# A minibinder for a DUF2442 domain-containing protein

Our target is a bacterial DUF2442 domain-containing protein.

Target sequence: MNSLLKTPWVQVVEVIPLSGLRLKVRLTNGQELTLNLEPLIESRDAYWRLRQERYFRQVSIDPIGGICWPEGEDLAPDGLERYVYQ

Starting minibinder sequence: SEESYLIQNLSKEEIIEILKEKAKKYKAEYIPAKDENSLIYGKIRKKEKMIFIFRAEKEGEKYHYKAIPKGKGKIVETENLVEALEKALKQ

The two are predicted to dock like this:
């Protein structure tokens, strides 16, 4: 596997889609976060496809440790804590 | 024109415009990063290939560009953005 990058930022190593436009993620620093993406997705036209559960569930991890979807939606791995559900 | 892509102080906007131009030339699609905090300058998609474009922090006097395939292919790192993209697309 030639895609492992040495990076100054944490990387997502596991992502699990949950109901309600949420993701459970695990990071290289050992943190596990539950992200609530509803405010982001509902406020930004760039993420309109993610409002469909079937599409939202196609989430994957990109080569730089971020979160991505098939049509190009993405979230950087840095700063994901801003989306933590409370 | 190819030499112009070796300019080390390219702005984010200039890098994006080069990527758009080269995507058009190579009959590929430029896909911008959607997250405002993104670490990439965009993605180039051609058929089943998707290449992520990243500029690493300065090493010595120069920035390095990385063209990073999702899936099959090797990471291509060069001082020349266009060279990195072209090599990644040929894999």
């Amino acid at each position: 596997m030639n895609s492992l990058l040495k990076t100054p930022w944490v990387q997502v190593v596991e992502v699990i889609p949950l109901s309600g436009l949420r993701l459970k993620v695990r990071l290289t620093n050992g943190q596990e976060l539950t992200l609530n993406l509803e405010p982001l997705i509902e406020s930004r036209d760039a993420y309109w496809r993610l409002r469909q559960e079937r599409y939202f569930r196609q989430v994957s991890i990109d080569p730089i440790g971020g979160i991505c979807w098939p049509e190009g939606e993405d979230l950087a791995p840095d700063g994901l804590e801003r989306y933590v559900y409370q | 024109s190819e030499e112009s892509y070796l300019i080390q102080n390219l702005s984010k906007e200039e890098i994006i415009e080069i990527l758009k131009e080269k995507a058009k030339k190579y009959k590929a699609e430029y896909i911008p990063a959607k997250d405002e905090n993104s670490l990439i300058y965009g993605k180039i998609r051609k058929k089943e290939k998707m290449i992520f474009i990243f500029r690493a922090e300065k090493e010595g006097e120069k920035y390095h560009y990385k063209a990073i395939p999702k899936g099959k292919g090797k990471i291509v790192e060069t001082e020349n953005l266009v060279e990195a993209l072209e090599k990644a697309l040929k894999q």

Every structure and binding outcome here is a computer prediction, and none has been measured in an experiment.

## The loop facing the target's Asp74

When introduced into this binder, Lys34Ser improves predicted binding. The lysine, in a loop, lies against the target's Tyr47 and Glu73 and hydrogen bonds through its backbone to Asp74. Serine keeps all that and adds hydrogen bonds to Arg44 and the Asp74 backbone, while the binder's Glu36 gains a salt bridge with Arg44. A small side chain probably lets the loop settle closer. This variant becomes our working design.

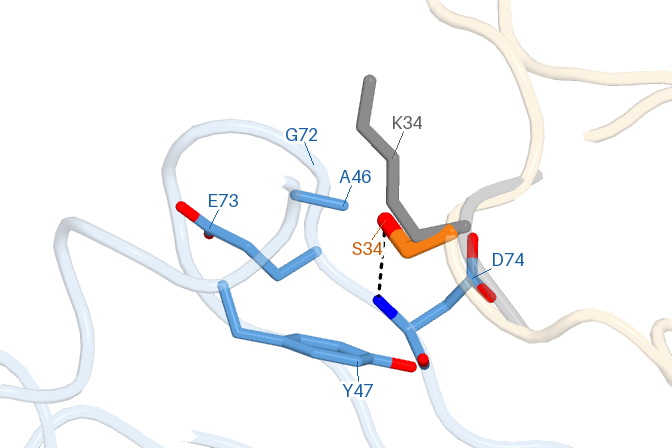
Lys34Ser near the target's Tyr47, Glu73 and Asp74, with the old side chain gray, the new one orange and target residues blue. The close-ups each come from a single predicted structure, whose polar contacts are dashed; some don't hold up in repeat predictions, and the text doesn't count them.

With Asp37 brought in by Asn37Asp, predicted affinity falls far below that of the working design. The asparagine only grazes the target's Ala76 and Arg82, and the variant cannot be placed reliably. A negative charge may be unwelcome near the target's Asp74, but that is an inference.

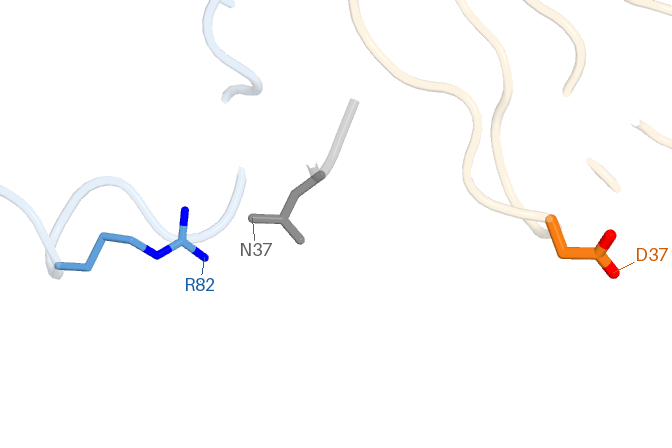
Asn37Asp, laid onto the earlier pose, with the target's Arg82.

For Pro32His, the call is much weaker predicted binding. This loop proline hardly reaches the target's Asp74, yet with histidine no dependable complex emerges. So faint a contact explains little; perhaps the rigid ring shapes the loop that follows.

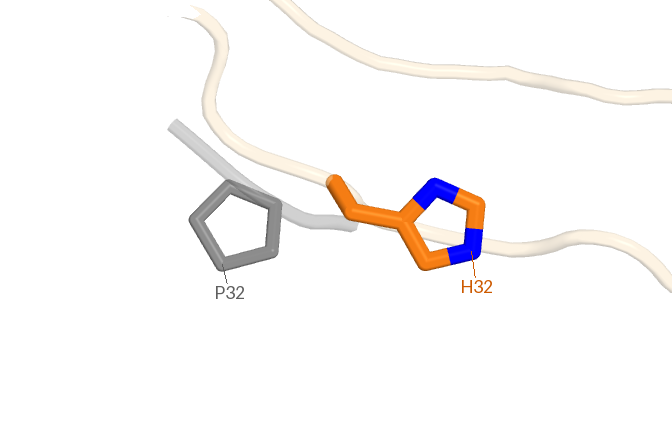
Pro32His, laid onto the earlier pose, with no target residue close enough to draw.

In comparison to the working design, the binder carrying Ser34Glu shows a large loss of predicted affinity. Serine fits against the target's Tyr47, Glu73 and Asp74, whereas glutamate leaves the binding arrangement uncertain. It is longer, and its charge would plausibly be repelled by those acidic neighbors.

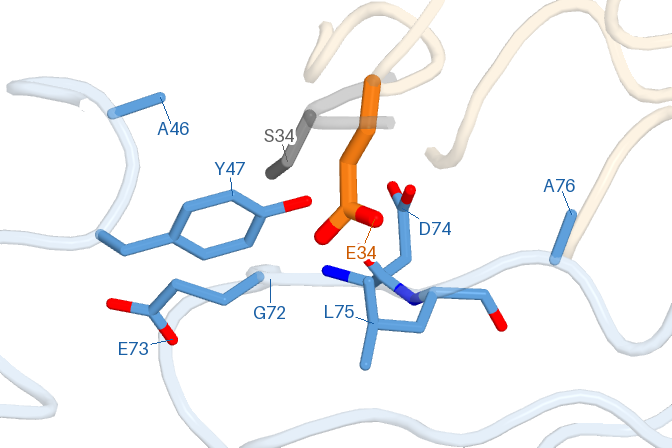
Ser34Glu, laid onto the earlier pose, among the target's Tyr47, Glu73 and Asp74.

## Between the target's Pro63, Asp74 and Trp9

Introducing Pro69Val greatly impairs predicted binding. The proline sits in the binder's fifth strand, just brushing the target's Pro63, and the valine variant finds no convincing placement. We may be disturbing the binder's Ile68 and Lys70 on either side, both of which rest on Pro63.

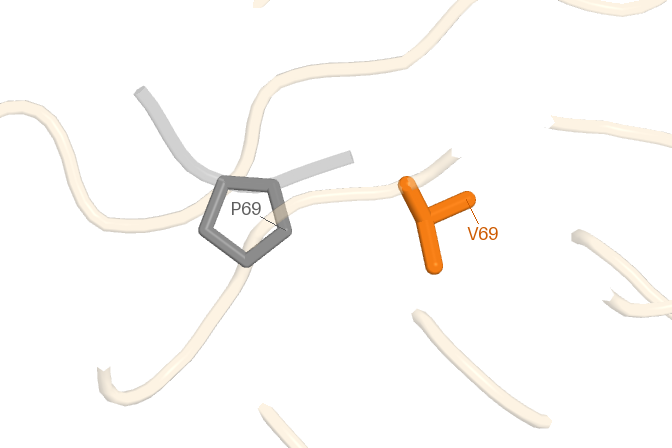
Pro69Val, laid onto the earlier pose, with no target residue within drawing range.

After Asp35Glu, expected affinity is sharply diminished. The loop aspartate lies against the target's Leu75 and hydrogen bonds with Asp74 and the Ala76 backbone. Glutamate has the same charge and is only a carbon longer, yet the modelled complex becomes unreliable. In this setting, the extra reach may spoil a close fit.

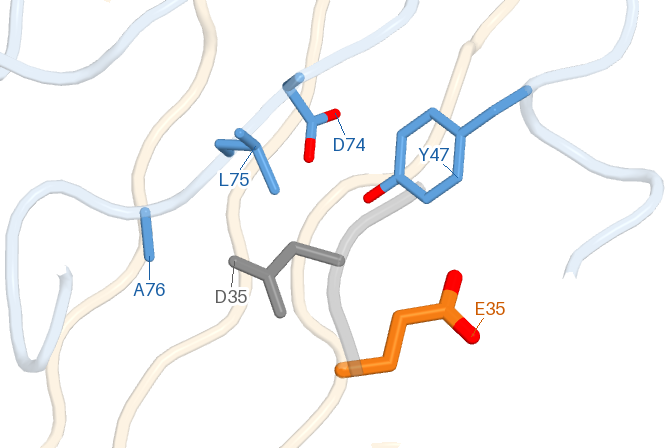
Asp35Glu, laid onto the earlier pose, beside the target's Tyr47, Asp74, Leu75 and Ala76.

The verdict on Phe54Pro is improved predicted binding. In the binder's third strand, phenylalanine leans on the target's Trp9, while proline gives that up and only skims Ile64. Losing an aromatic contact and putting proline in a strand would usually be costly, so the contacts do not explain this gain. We carry the replacement forward.

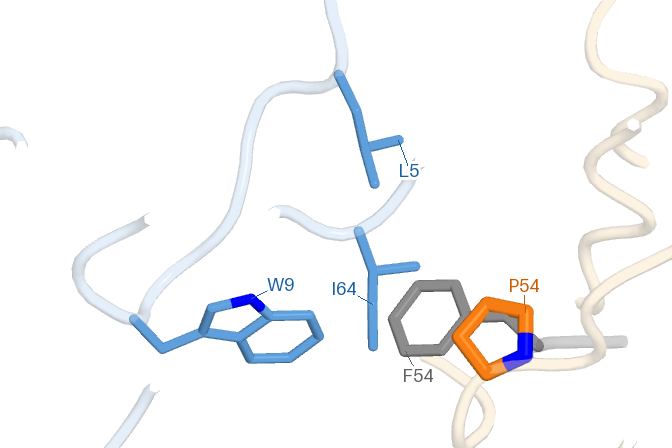
Phe54Pro with the target's Leu5, Trp9 and Ile64.

Against the new working design, Lys70Ile shows a loss of predicted affinity. This loop lysine does double duty, with its carbon chain on the target's Pro63 and Cys68 and a hydrogen bond to Ser60. Isoleucine keeps only Pro63, probably because it lacks both the reach and the polar tip. Hydrogen bonds from the binder's 34 and 35 to the target's Asp74 also rearrange.

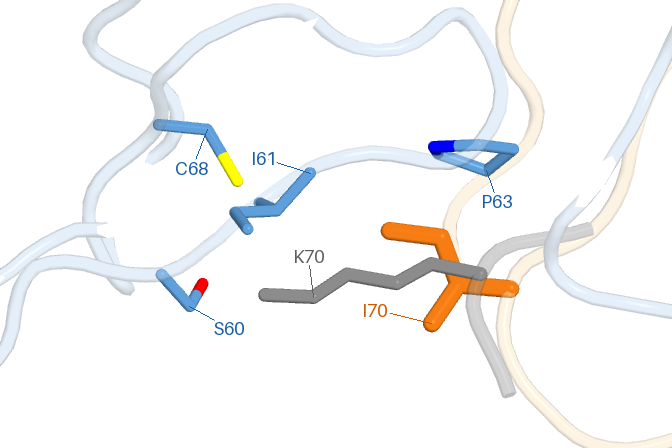
Lys70Ile beside the target's Ser60, Pro63 and Cys68.

## Binder positions 34, 35 and 52

When placed in this binder, Ser34Arg impairs predicted binding. Arginine still touches the target's Tyr47 and bonds through its backbone to Asp74, but loses serine's contact with Glu73 and its bond to the Asp74 backbone. The binder's Asp35 also loses a backbone bond to the target's Tyr47. Long side chains of either charge now trail serine, which suggests that size matters here.

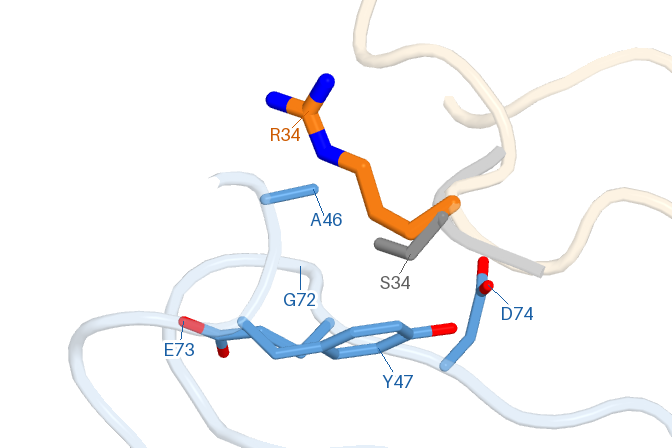
Ser34Arg near the target's Tyr47, Glu73 and Asp74.

With Asp35Glu/Phe52Tyr, computed affinity rises above that of the working design. Glu35 trades aspartate's contacts with the target's Tyr47, Asp74, Leu75 and Ala76 for a salt bridge with Arg44. The binder's Ser34 and Asn37 gain hydrogen bonds to the target's Asp74, though Ser34 leaves Tyr47 and Glu73. Tyr52, in the third strand, covers the target's Asp62 and Pro63 as phenylalanine did.

Remember that Asp35Glu alone fared badly. Now both Tyr52 and Pro54 are present, so context seems to matter, and we cannot credit either new replacement separately. Both join the working design.

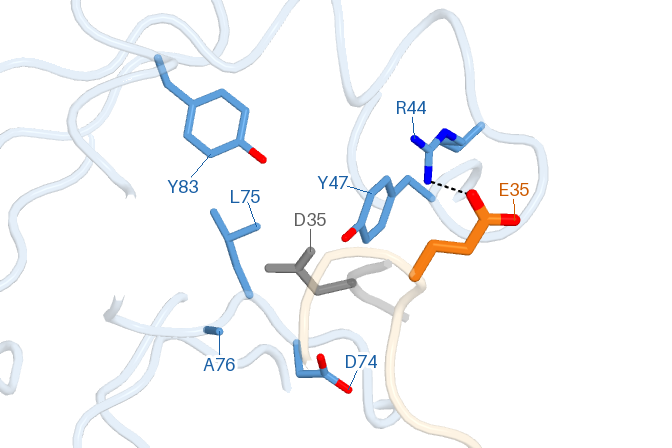
Asp35Glu with the target's Arg44, Tyr47, Asp74, Leu75 and Ala76.

## Around the target's Ile64, Pro63 and Gly72

For Ile40Ser, predicted binding comes out far weaker. This loop isoleucine nestles against the target's Ile64, while serine makes only glancing contact with Ile64 and Asp74. The binder's Glu35 and Glu36 lose their salt bridges to the target's Arg44, and Glu35 ends up near the like charge of Asp74. The hydrophobic contact seems to hold the wider loop in position.

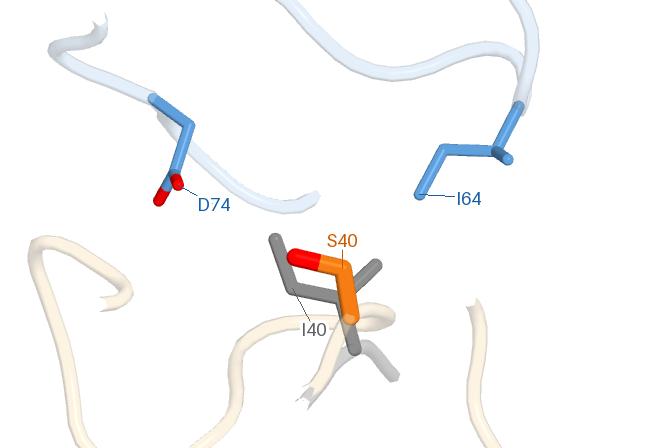
Ile40Ser with the target's Ile64 and Asp74.

Compared with the working design, Lys70Pro brings a large drop in expected affinity. Lysine's contacts with the target's Ser60, Pro63 and Cys68 all vanish, and the binder shifts on the target, losing bonds to Asp74 and Arg44 as well. As with isoleucine, lost reach is a likely cause, perhaps compounded by proline's constraint on the backbone.

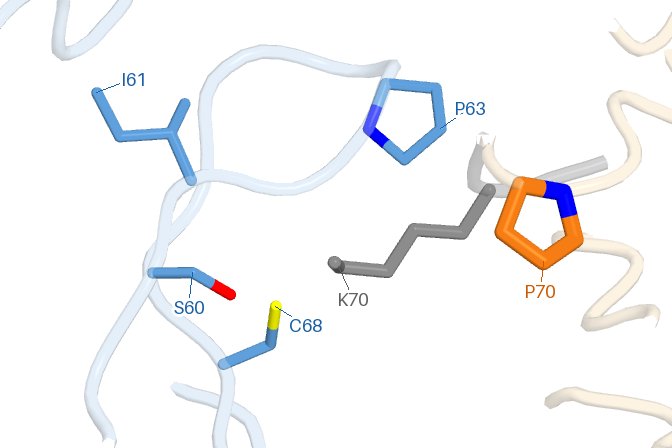
Lys70Pro beside the target's Ser60, Pro63 and Cys68.

Introduced together, Leu39Ile/Met50Lys severely impair predicted binding. The loop's Leu39 sits among the target's Trp9, Ile64, Ala76, Pro77 and Asp78, while Met50, in the third strand, only brushes Pro70 and Gly72. No trustworthy complex is obtained. Isoleucine's different branching might fit poorly, or the new charge might disturb the binder; we cannot tell which.

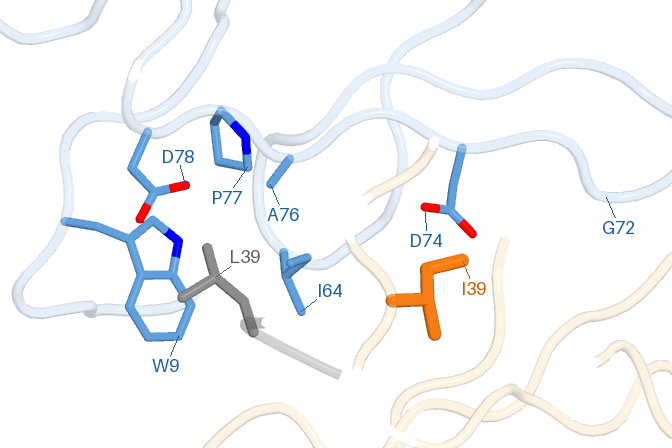
Leu39Ile, laid onto the earlier pose, among the target's Trp9, Ile64, Ala76, Pro77 and Asp78.

Predicted affinity for Ile31Ser/Arg45Val is greatly diminished. In the first strand, Ile31 rests on the target's Gly72, which serine scarcely reaches. In the second, Arg45 forms a salt bridge with the target's Glu71, and valine makes no lasting contact. Hydrophobic cover and a charge pair disappear together, and either loss could be responsible.

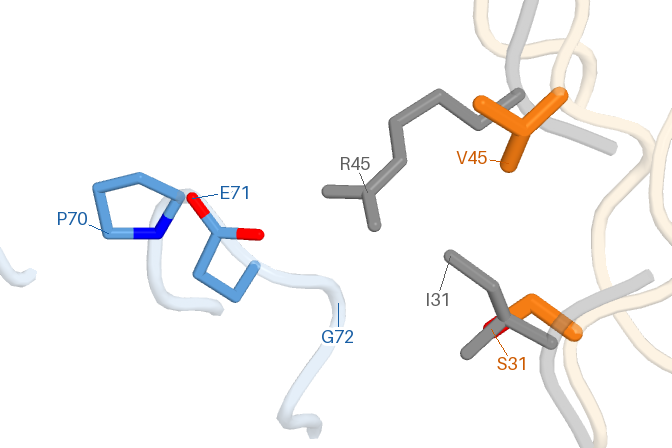
Ile31Ser/Arg45Val with the target's Pro70, Glu71 and Gly72.

## The target's N-terminal edge and the binder's loop

The call on Lys66Met/Gly73Thr is much weaker predicted binding. Methionine loses the fifth-strand lysine's faint contact with the target's Leu5, while threonine, replacing a loop glycine with no stable contact, reaches the target's Ser3. Other new contacts appear at the target's Leu5, Pro8 and Ile64. But the binder's Lys70 lets go of the target's Ser60 and Pro63, and Leu39 leaves Ile64. The new contacts apparently do not compensate.

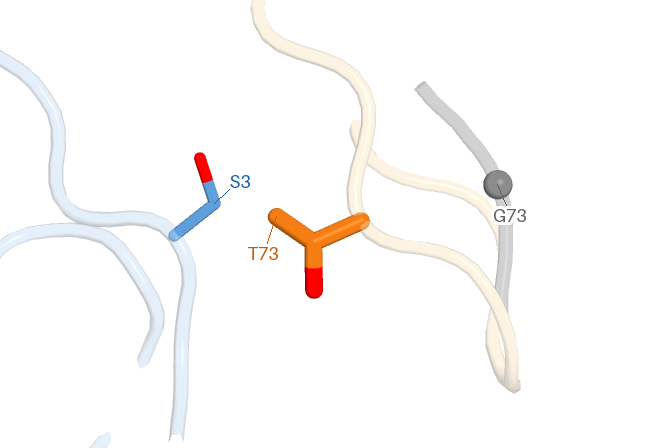
Gly73Thr beside the target's Ser3, with the old binder laid onto the new pose.

Relative to the current working design, Pro69Val shows a large loss of predicted affinity, as it did before. This time we can follow the contacts. The light touch on the target's Pro63 goes, and so do the distant salt bridges from the binder's Glu35 and Glu36 to the target's Arg44. That suggests this proline helps set how the whole binder sits.

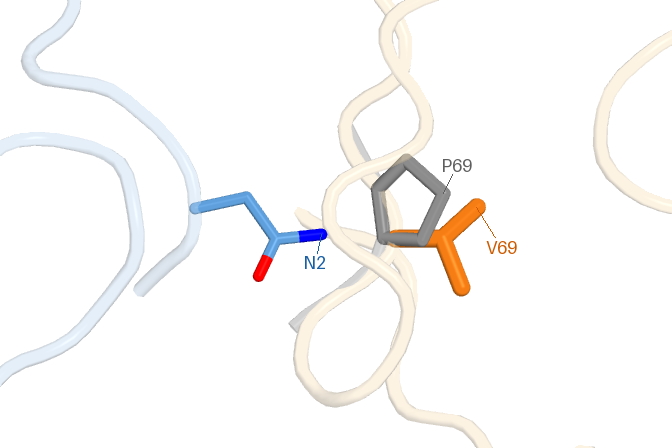
Pro69Val with the target's Asn2.

In this binder, Ser34Glu/Leu39Phe impairs predicted binding. Phenylalanine meets the same target residues as leucine, from Trp9 to Asp78. Glu34 touches the target's Tyr47 and keeps its backbone bond to Asp74, but loses serine's other hydrogen bonds there. Given its earlier showing, glutamate is the likelier cause, although phenylalanine is never tested alone.

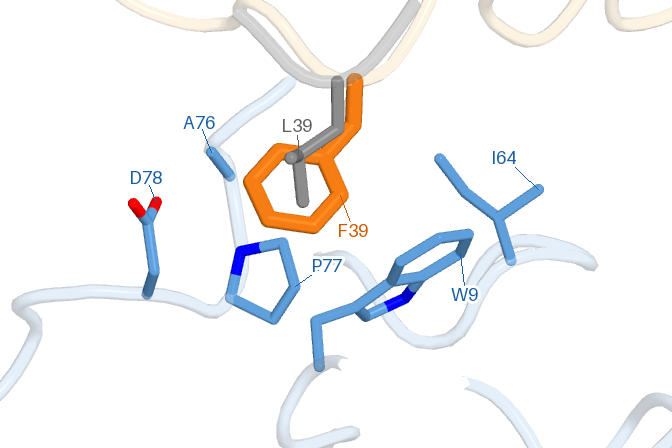
Leu39Phe among the target's Trp9, Ile64, Ala76, Pro77 and Asp78.

With Glu35Arg, predicted affinity stays about level with the working design. The salt bridge to the target's Arg44 gives way to an arginine lying against it, like charge beside like charge. So that bridge appears dispensable, perhaps because the binder's Glu36 also pairs with Arg44. We keep glutamate.

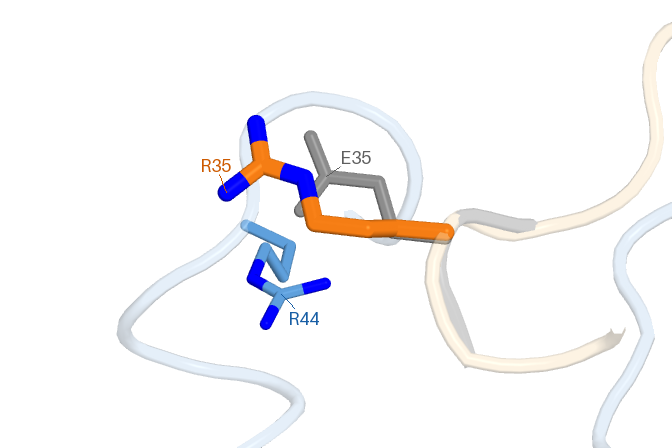
Glu35Arg beside the target's Arg44.

## What this target wants

The best design overall carries Lys34Ser/Asp35Glu/Phe52Tyr/Phe54Pro. It is predicted to bind far better than the starting design, with a confidently modelled interface.

Final sequence: SEESYLIQNLSKEEIIEILKEKAKKYKAEYIPASEENSLIYGKIRKKEKMIYIPRAEKEGEKYHYKAIPKGKGKIVETENLVEALEKALKQ

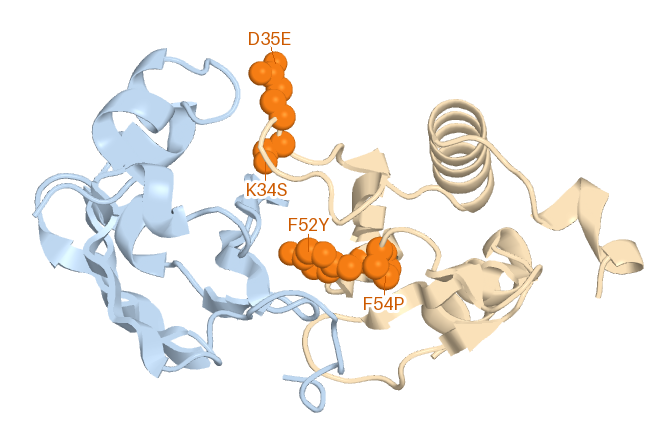
The whole final complex, with the target pale blue, the binder pale orange and side chains that differ from the start as orange spheres.

The predictions favor small, neutral hydrogen bonding residues around the target's Asp74: serine at binder position 34 and asparagine at 37. The binder's Lys43 and Arg45 supply positive partners for the target's Asp74 and Glu71, and Glu36 pairs with Arg44, although none of these three is tested alone. Position 35 depends on context, accepting glutamate or arginine once Tyr52 and Pro54 are in place.

The favored design also has hydrophobic side chains at 39 and 40 for the target's Trp9 and Ile64 patch, and at 31 over Gly72. An aromatic ring at 52 and Ile68 cover the target's Pro63, and the long, polar-tipped Lys70 reaches across it to Ser60. At 54, proline is preferred to phenylalanine, for reasons the contacts leave open.

Finally, the predictions argue against long, charged side chains at 34, aspartate at 37, a small polar residue at 40, and shortening Lys70. They also favor keeping the binder's Pro32 and Pro69, which make little contact with the target but may shape the parts that do.